The target is a toxin protein from bacteria of the order Alteromonadales, and the sequence shown may be only one of its domains. The binder is a nanobody, a single antibody domain that reaches its target through three variable loops, CDR1, CDR2 and CDR3. Every structure, contact and ranking discussed here comes from computational prediction, and none has been measured in the laboratory.

Target sequence: MGKYRLTEEAKEDLRRIYEYEYKELGERSADEYFYSFFDAFNKLADSPLLYQSIDEIRPGYKPCPHRSDVIYYRINQGIVEIMAIIGGQDIDVWL

Starting nanobody: QVQLQESGGGLVQAGGSLRLSCAASGNVDSIIRVGWYRQAPGKEREFVAAIYIVGIIRYADSVKGRFTISRDNAKNTVYLQMNSLKPEDTAVYYCASNRGDYWGQGTQVTVSS

Residues are numbered sequentially along each chain, so nanobody positions may differ from standard antibody schemes.

The site on the target is mostly helical. Its greasy part includes Leu14, Phe34 and Phe38, bordered by the aromatic rings of Tyr18, Tyr22 and Tyr35. Around these lie charged residues: Lys11 and Arg15 are positive, while Glu27 and Asp31 are negative. A binder therefore meets an oily, aromatic surface with charges of both signs at its edges.

In the starting model, CDR2 does most of the work. Tyr52 hydrogen-bonds to target Tyr18 and Asp31, Val54 and Ile56 cover greasy and charged neighbors, and Arg58 forms a salt bridge with Glu27. Ile32 in CDR1 rests against Phe34, Tyr35 and Phe38, while Asn98 and Arg99 in CDR3 meet Tyr35. This nanobody is the first reference; each variant is compared with the best design so far.

## Tyr52Trp

For the Tyr52Trp variant, in CDR2, the interface with the target is predicted to bind worse, and the reference stands. In the reference, Tyr52 hydrogen-bonds to target Tyr18 and Asp31 while its ring lies against Tyr18 and Phe34. The model gives no reliable placement for Trp52, so its contacts cannot be described. Tryptophan keeps an aromatic surface but is bulkier and lacks tyrosine's hydroxyl, and that loss probably contributes.

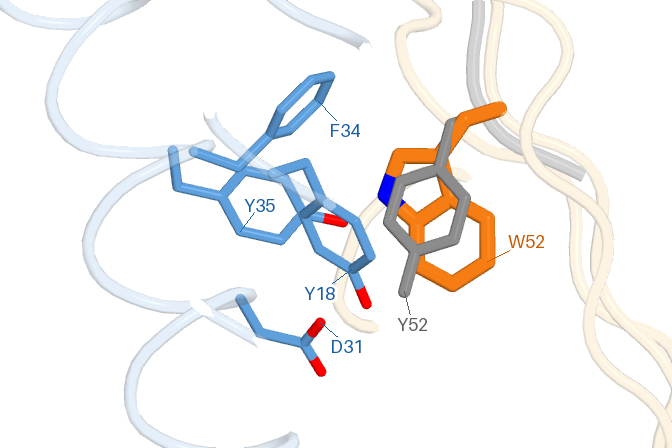
Tyr52Trp, with the old side chain in gray, the new one in orange and target residues Tyr18, Asp31, Phe34 and Tyr35 in blue. In every panel, a dashed line is a polar contact in that particular model; some don't hold up in repeat predictions, and the text doesn't count them.

## Arg99Leu

Relative to the reference, Arg99Leu, in CDR3, is predicted to leave the association with the target about the same, and it is not carried forward. Arg99 lies against target Tyr35; Leu99 does so too and also touches Asp31. Next door, Asn98 exchanges a hydrogen bond from its backbone to Tyr35 for one from its side chain. Arginine's charge has no salt bridge here, which may be why losing it costs little.

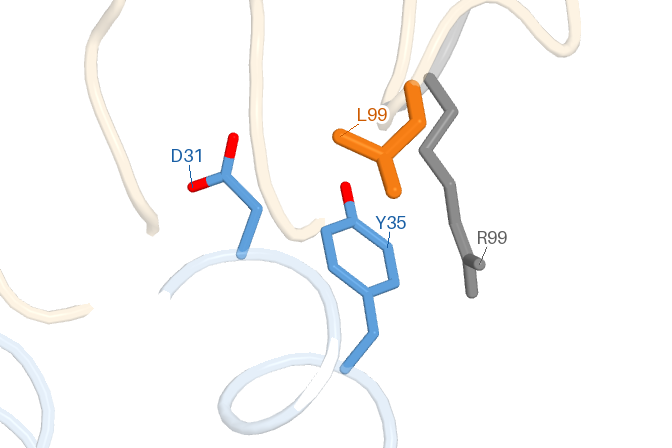
Arg99Leu beside target residues Asp31 and Tyr35.

## Ile32Leu + Arg33Tyr + Arg58Phe

The Ile32Leu + Arg33Tyr + Arg58Phe substitution, two edits in CDR1 and one in CDR2, is predicted to reduce affinity for the target by a large margin, so the reference stays. Ile32 had covered target Phe34, Tyr35 and Phe38, Arg33 had made only marginal contact with Tyr35, and Arg58 had paired with Glu27 while resting on Tyr22. None of the three new side chains is placed reliably. Phenylalanine has no charge to offer Glu27, a plausible part of the loss, but the edits were made together and their shares cannot be separated.

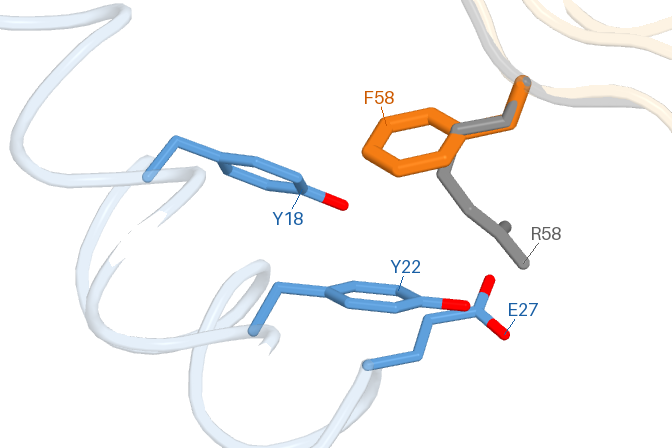
Arg58Phe, with the variant laid onto the earlier pose, near target residues Tyr18, Tyr22 and Glu27.

## Ile53Leu

For the Ile53Leu variant, in CDR2, the interface with the target is predicted to bind worse, and the reference is kept. Ile53 rests on target Phe38, and so does Leu53. The two side chains are equally greasy and equal in atom count, differing only in where they branch. The listed contacts do not explain the result.

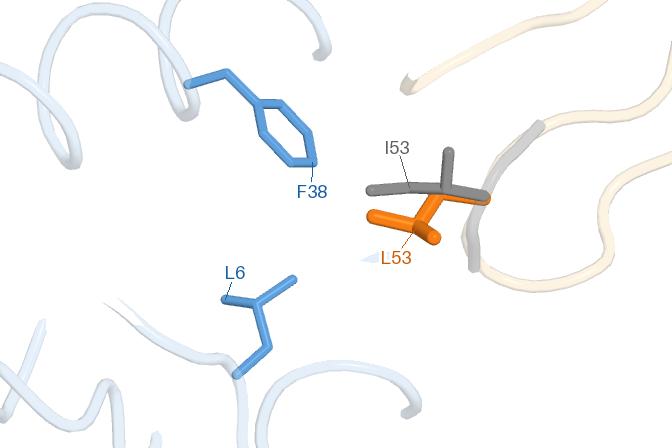
Ile53Leu near target residues Leu6 and Phe38.

## Tyr52Phe

Relative to the reference, Tyr52Phe, in CDR2, is predicted to weaken the association with the target greatly, and it is dropped. This edit removes a single hydroxyl and keeps the ring. Tyr52 had hydrogen-bonded to target Tyr18 and Asp31, and phenylalanine can make neither bond through its side chain. That loss is the likeliest reason, although Phe52 itself has no dependable placement. Why phenylalanine ranks lower than the bulkier tryptophan is not clear from the contacts.

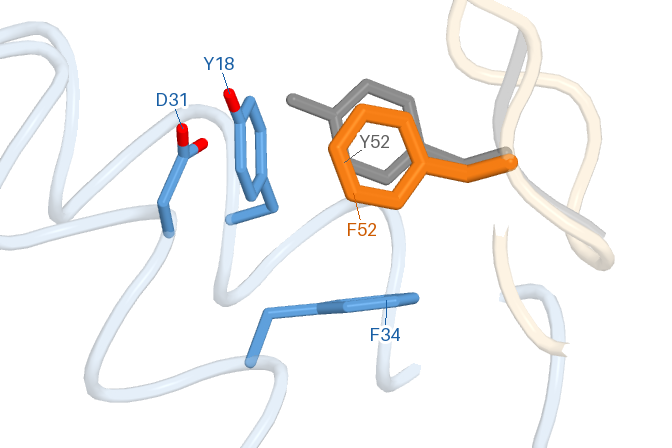
Tyr52Phe beside target residues Tyr18, Asp31 and Phe34.

## Ile56Thr

The Ile56Thr substitution, in CDR2, is predicted to reduce affinity for the target by a large margin, leaving the reference unchanged. Ile56 lies against target Arg15, Tyr18 and Phe34, filling space between a charged residue and two aromatic ones. The position of Thr56 is uncertain in the model. Threonine is smaller and more polar than isoleucine, so it probably makes a poorer partner for those rings.

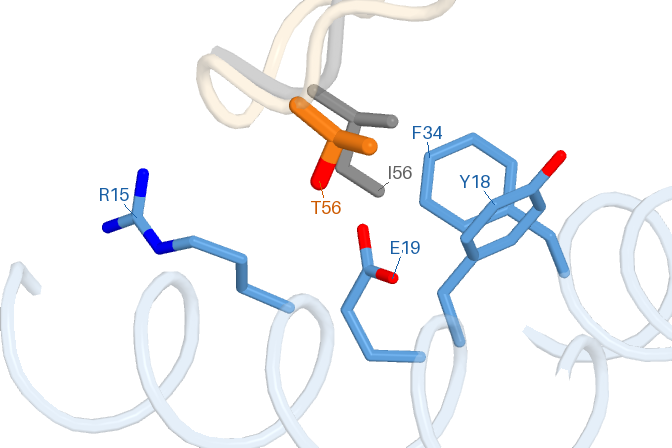
Ile56Thr with target residues Arg15, Tyr18, Glu19 and Phe34.

## Ile57Thr

For the Ile57Thr variant, also in CDR2, the interface with the target is predicted to bind about as well as before, and the reference is retained. Neither Ile57 nor Thr57 makes a lasting contact with the target. A side chain that does not meet the target has little direct influence on binding, which fits the neutral result.

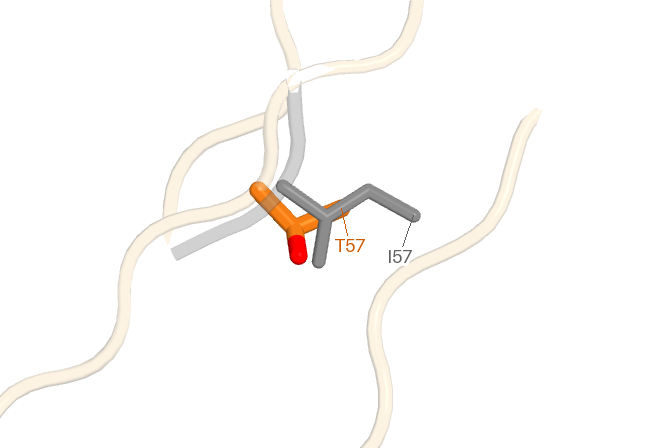
Ile57Thr, where no target residue is close enough to be drawn.

## Ile32Tyr + Tyr52Ser + Arg58Val

Relative to the reference, Ile32Tyr + Tyr52Ser + Arg58Val, one edit in CDR1 and two in CDR2, is predicted to weaken the association with the target, and it is not adopted. The nanobody shifts on the surface. Tyr32 keeps target Tyr35 and Phe38 but loses Phe34; Ser52 keeps only Phe34, without the hydrogen bonds to Tyr18 and Asp31; and Val58 makes only slight contact with Tyr18 and Glu27. Arg33 gains a hydrogen bond to Tyr35, while Ile56 leaves Arg15 and Asn98 loses its backbone hydrogen bond to Tyr35. Losing several polar links for one new one may explain the decline, but no single edit can be blamed.

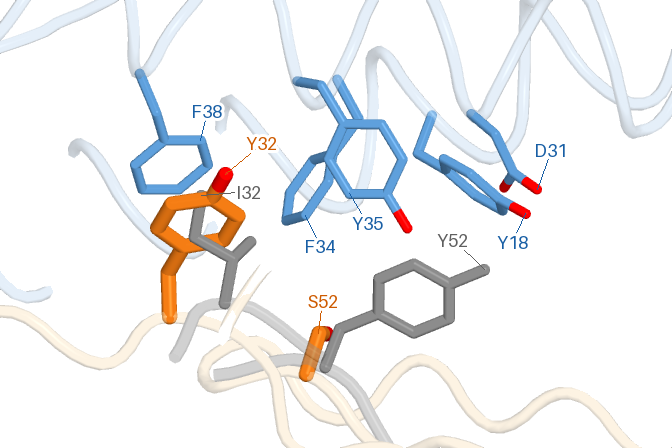
Ile32Tyr and Tyr52Ser among target residues Tyr18, Asp31, Phe34, Tyr35 and Phe38.

## Ile32Lys + Tyr52Glu + Ile56Leu

The Ile32Lys + Tyr52Glu + Ile56Leu substitution, spanning CDR1 and CDR2, is predicted to reduce affinity for the target by a large margin, and the reference remains. The original side chains had covered target Phe34 together, with Tyr52 also hydrogen-bonded to Tyr18 and Asp31. No replacement is placed with confidence. Glutamate at position 52 would bring a negative charge toward the negative Asp31, a likely source of repulsion, though the other two edits may contribute as well.

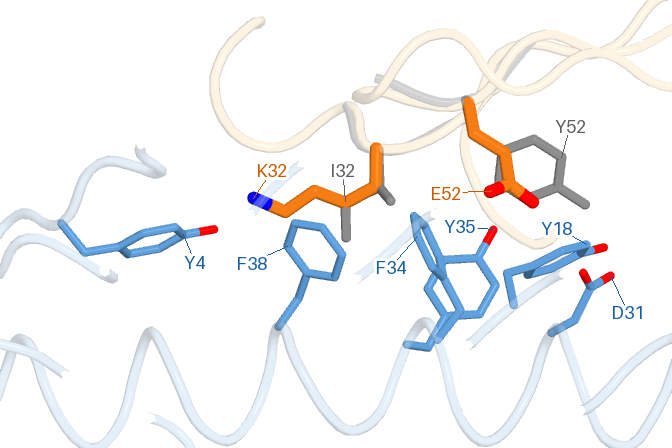
Tyr52Glu and Ile32Lys, laid onto the earlier pose, with target residues Tyr4, Tyr18, Asp31, Phe34, Tyr35 and Phe38.

## Ile53Thr + Val54Phe + Asn98Val

For the Ile53Thr + Val54Phe + Asn98Val variant, with two edits in CDR2 and one in CDR3, the interface with the target is predicted to bind far worse, and the reference holds. Ile53 had rested on target Phe38, Val54 on Lys11, Leu14, Arg15 and Phe34, and Asn98 on Tyr35. The new side chains have no trustworthy positions. Val54 already touches four target residues, so the much larger phenylalanine may not fit there, but the joint change leaves this unproven.

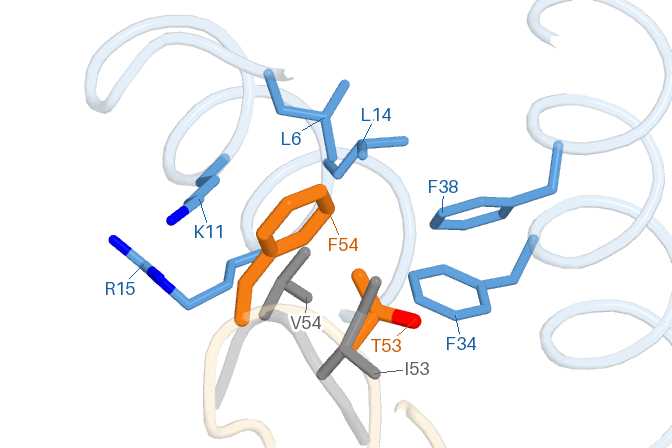
Val54Phe and Ile53Thr, laid onto the earlier pose, near target residues Leu6, Lys11, Leu14, Arg15, Phe34 and Phe38.

## Val54Lys

Relative to the reference, Val54Lys, in CDR2, is predicted to weaken the association with the target greatly, and it is set aside. Val54 touches target Lys11, Leu14, Arg15 and Phe34, and its backbone hydrogen-bonds to Arg15. Lys54 cannot be placed reliably. It would bring a positive charge close to two others, Lys11 and Arg15, so repulsion is a reasonable explanation.

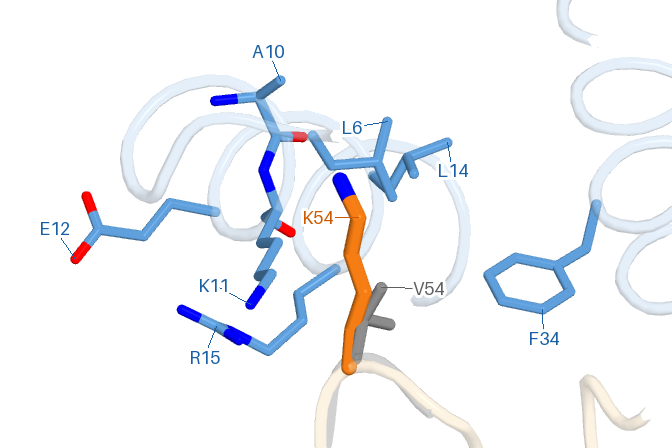
Val54Lys, laid onto the earlier pose, with target residues Leu6, Ala10, Lys11, Glu12, Leu14, Arg15 and Phe34.

## Asn98Asp

The Asn98Asp substitution, in CDR3, is predicted to enhance affinity for the target by a large margin, and this variant becomes the new reference. Asn98 had met target Tyr35 through a backbone hydrogen bond and side-chain packing. Asp98 still rests on Tyr35, but now hydrogen-bonds to it through the side chain. Asn98 made a similar side-chain bond in the Arg99Leu variant without a predicted gain, so the new bond alone may not be the cause. Aspartate's negative charge, which can strengthen a hydrogen bond to tyrosine, is a plausible addition.

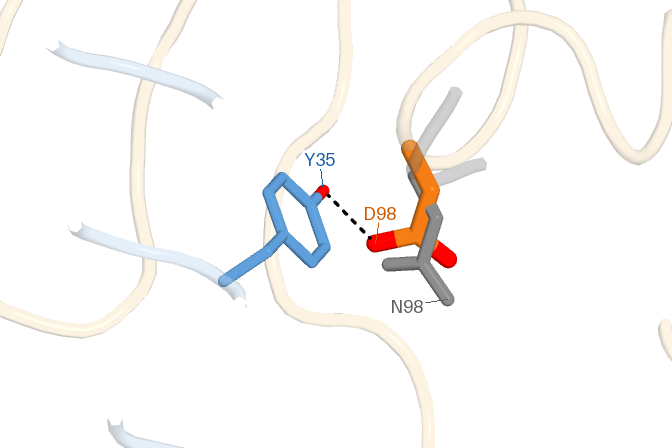
Asn98Asp beside target residue Tyr35.

## Ile53Gln + Ile57Thr + Arg99His

For the Ile53Gln + Ile57Thr + Arg99His variant, with two edits in CDR2 and one in CDR3, the interface with the target is predicted to bind better, and all three edits join Asn98Asp in the reference. Gln53 still rests on target Phe38, as Ile53 did. Thr57, like Ile57, makes no lasting contact, and that edit was neutral when tried alone. His99 keeps Tyr35 and adds contact with Asp31. Histidine is polar and aromatic, which may suit this pair of neighbors, but the gain cannot be divided between Gln53 and His99.

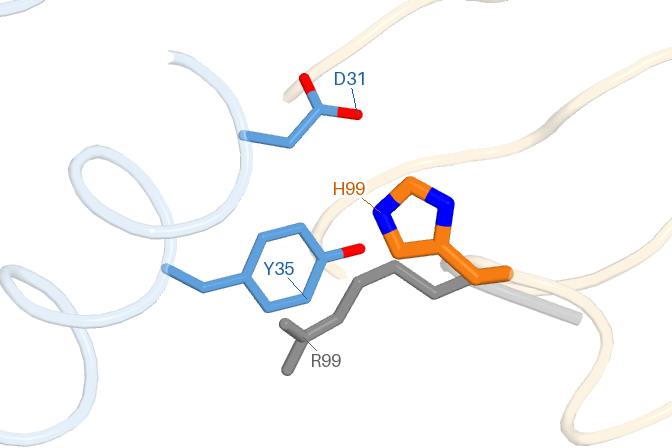
Arg99His near target residues Asp31 and Tyr35.

## Tyr52Thr + Val54Trp + Asp98Glu

Relative to the reference, Tyr52Thr + Val54Trp + Asp98Glu, two edits in CDR2 and one in CDR3, is predicted to weaken the association with the target greatly, and the reference is unchanged. The pose moves. Thr52 has no lasting contact, so the hydrogen bonds to target Tyr18 and Asp31 go. Trp54 touches Arg15, Tyr18 and Phe34 but gives up Lys11, Leu14 and the backbone bond to Arg15, and Glu98 only grazes Tyr35. Ile32 and Gln53 leave Phe38, and Ile56 leaves Arg15. In return, Asn27 hydrogen-bonds to Tyr4, while Asp29 reaches Leu6 and forms a salt bridge with Lys11. These gains apparently do not repay the losses, which cannot be assigned to one edit.

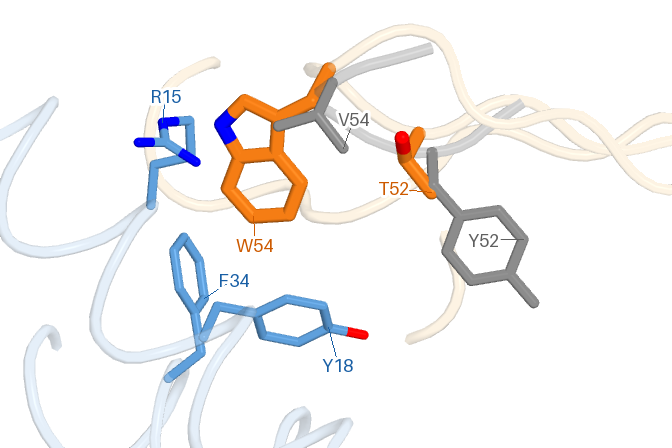
Val54Trp and Tyr52Thr, with the old binder laid onto the new pose, near target residues Arg15, Tyr18 and Phe34.

## Ile32Ala + Tyr52Gly + Ile56Val

The Ile32Ala + Tyr52Gly + Ile56Val substitution, in CDR1 and CDR2, is predicted to reduce affinity for the target by a large margin, and it is rejected. The originals all touch target Phe34, and Tyr52 also holds Tyr18 and Asp31. The replacements have no settled placement. All three are smaller, so lost contact area is a likely factor, with the individual shares unknown.

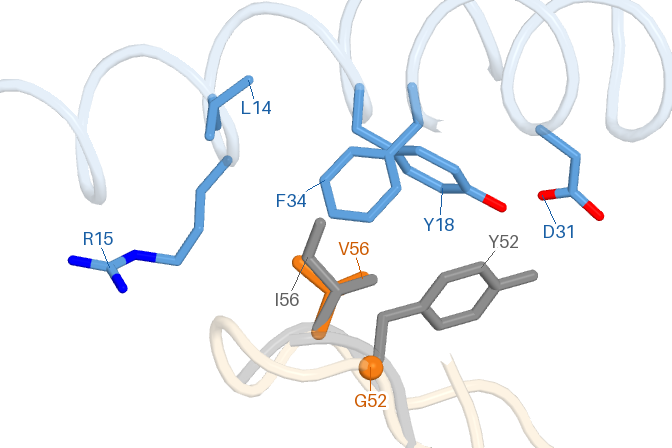
Ile56Val and Tyr52Gly, laid onto the earlier pose, with target residues Leu14, Arg15, Tyr18, Asp31 and Phe34.

## Arg58Leu

For the Arg58Leu variant, in CDR2, the interface with the target is predicted to bind far worse, and the reference is kept. Arg58 forms a salt bridge with target Glu27 and rests on Tyr22. Leu58 still touches Glu27 but cannot pair with its charge, and it loses Tyr22. Nearby, Tyr52 no longer packs against Asp31, nor Val54 against Leu14. As a lone edit, this points to the lost salt bridge as the probable main cause.

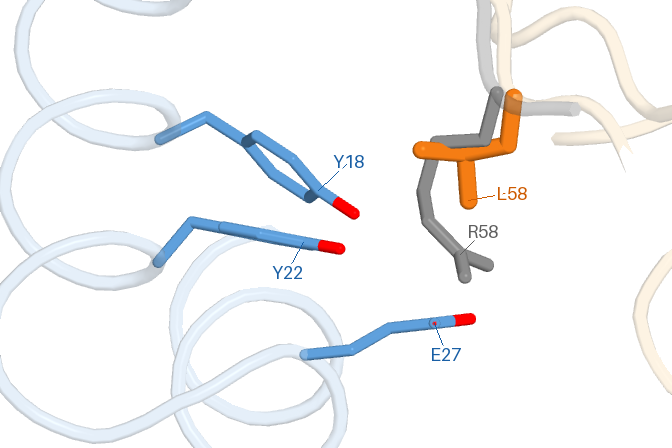
Arg58Leu beside target residues Tyr18, Tyr22 and Glu27.

## The best design and what the target wants

The best design overall carries Ile53Gln, Ile57Thr, Asn98Asp and Arg99His, and is predicted to bind far better than the starting nanobody.

Best nanobody: QVQLQESGGGLVQAGGSLRLSCAASGNVDSIIRVGWYRQAPGKEREFVAAIYQVGITRYADSVKGRFTISRDNAKNTVYLQMNSLKPEDTAVYYCASDHGDYWGQGTQVTVSS

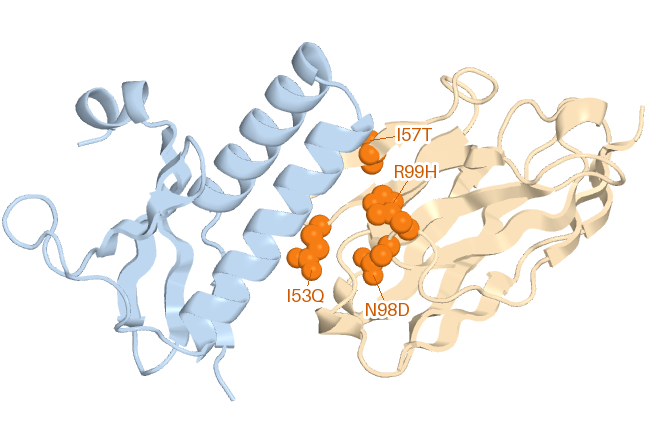
The whole complex, with the target in pale blue, the binder in pale orange and the side chains that differ from the start as orange spheres.

The predictions favor a binder that covers the greasy helical surface while answering the charges and hydroxyls around it. Position 52 calls for tyrosine: its ring meets Tyr18 and Phe34, and its hydroxyl suits Tyr18 and Asp31. Phenylalanine and tryptophan each rank lower alone, and every combination that replaces this tyrosine also falls. Position 58 favors arginine, whose positive charge answers Glu27; leucine alone is predicted to be very costly.

Position 54 favors compact, uncharged valine. Lysine fails alone, beside Lys11 and Arg15, while phenylalanine and tryptophan appear only in losing combinations, so the case against bulk is suggestive. Position 56 favors isoleucine over threonine; leucine and valine remain unresolved because they were tested only with other edits. The same caution applies to Ile32, whose replacements all came in losing groups.

In CDR3, position 98 favors aspartate facing Tyr35. The longer glutamate looks less suitable, but was not tested alone. Position 99 is more forgiving: leucine is neutral, and histidine belongs to an improved set. At position 53, leucine is unfavorable, while glutamine is acceptable and perhaps helpful. Position 57 makes no lasting contact and tolerates threonine. Above all, the predictions advise against removing the polar partners of Asp31 and Glu27, or placing positive charge beside Lys11 and Arg15.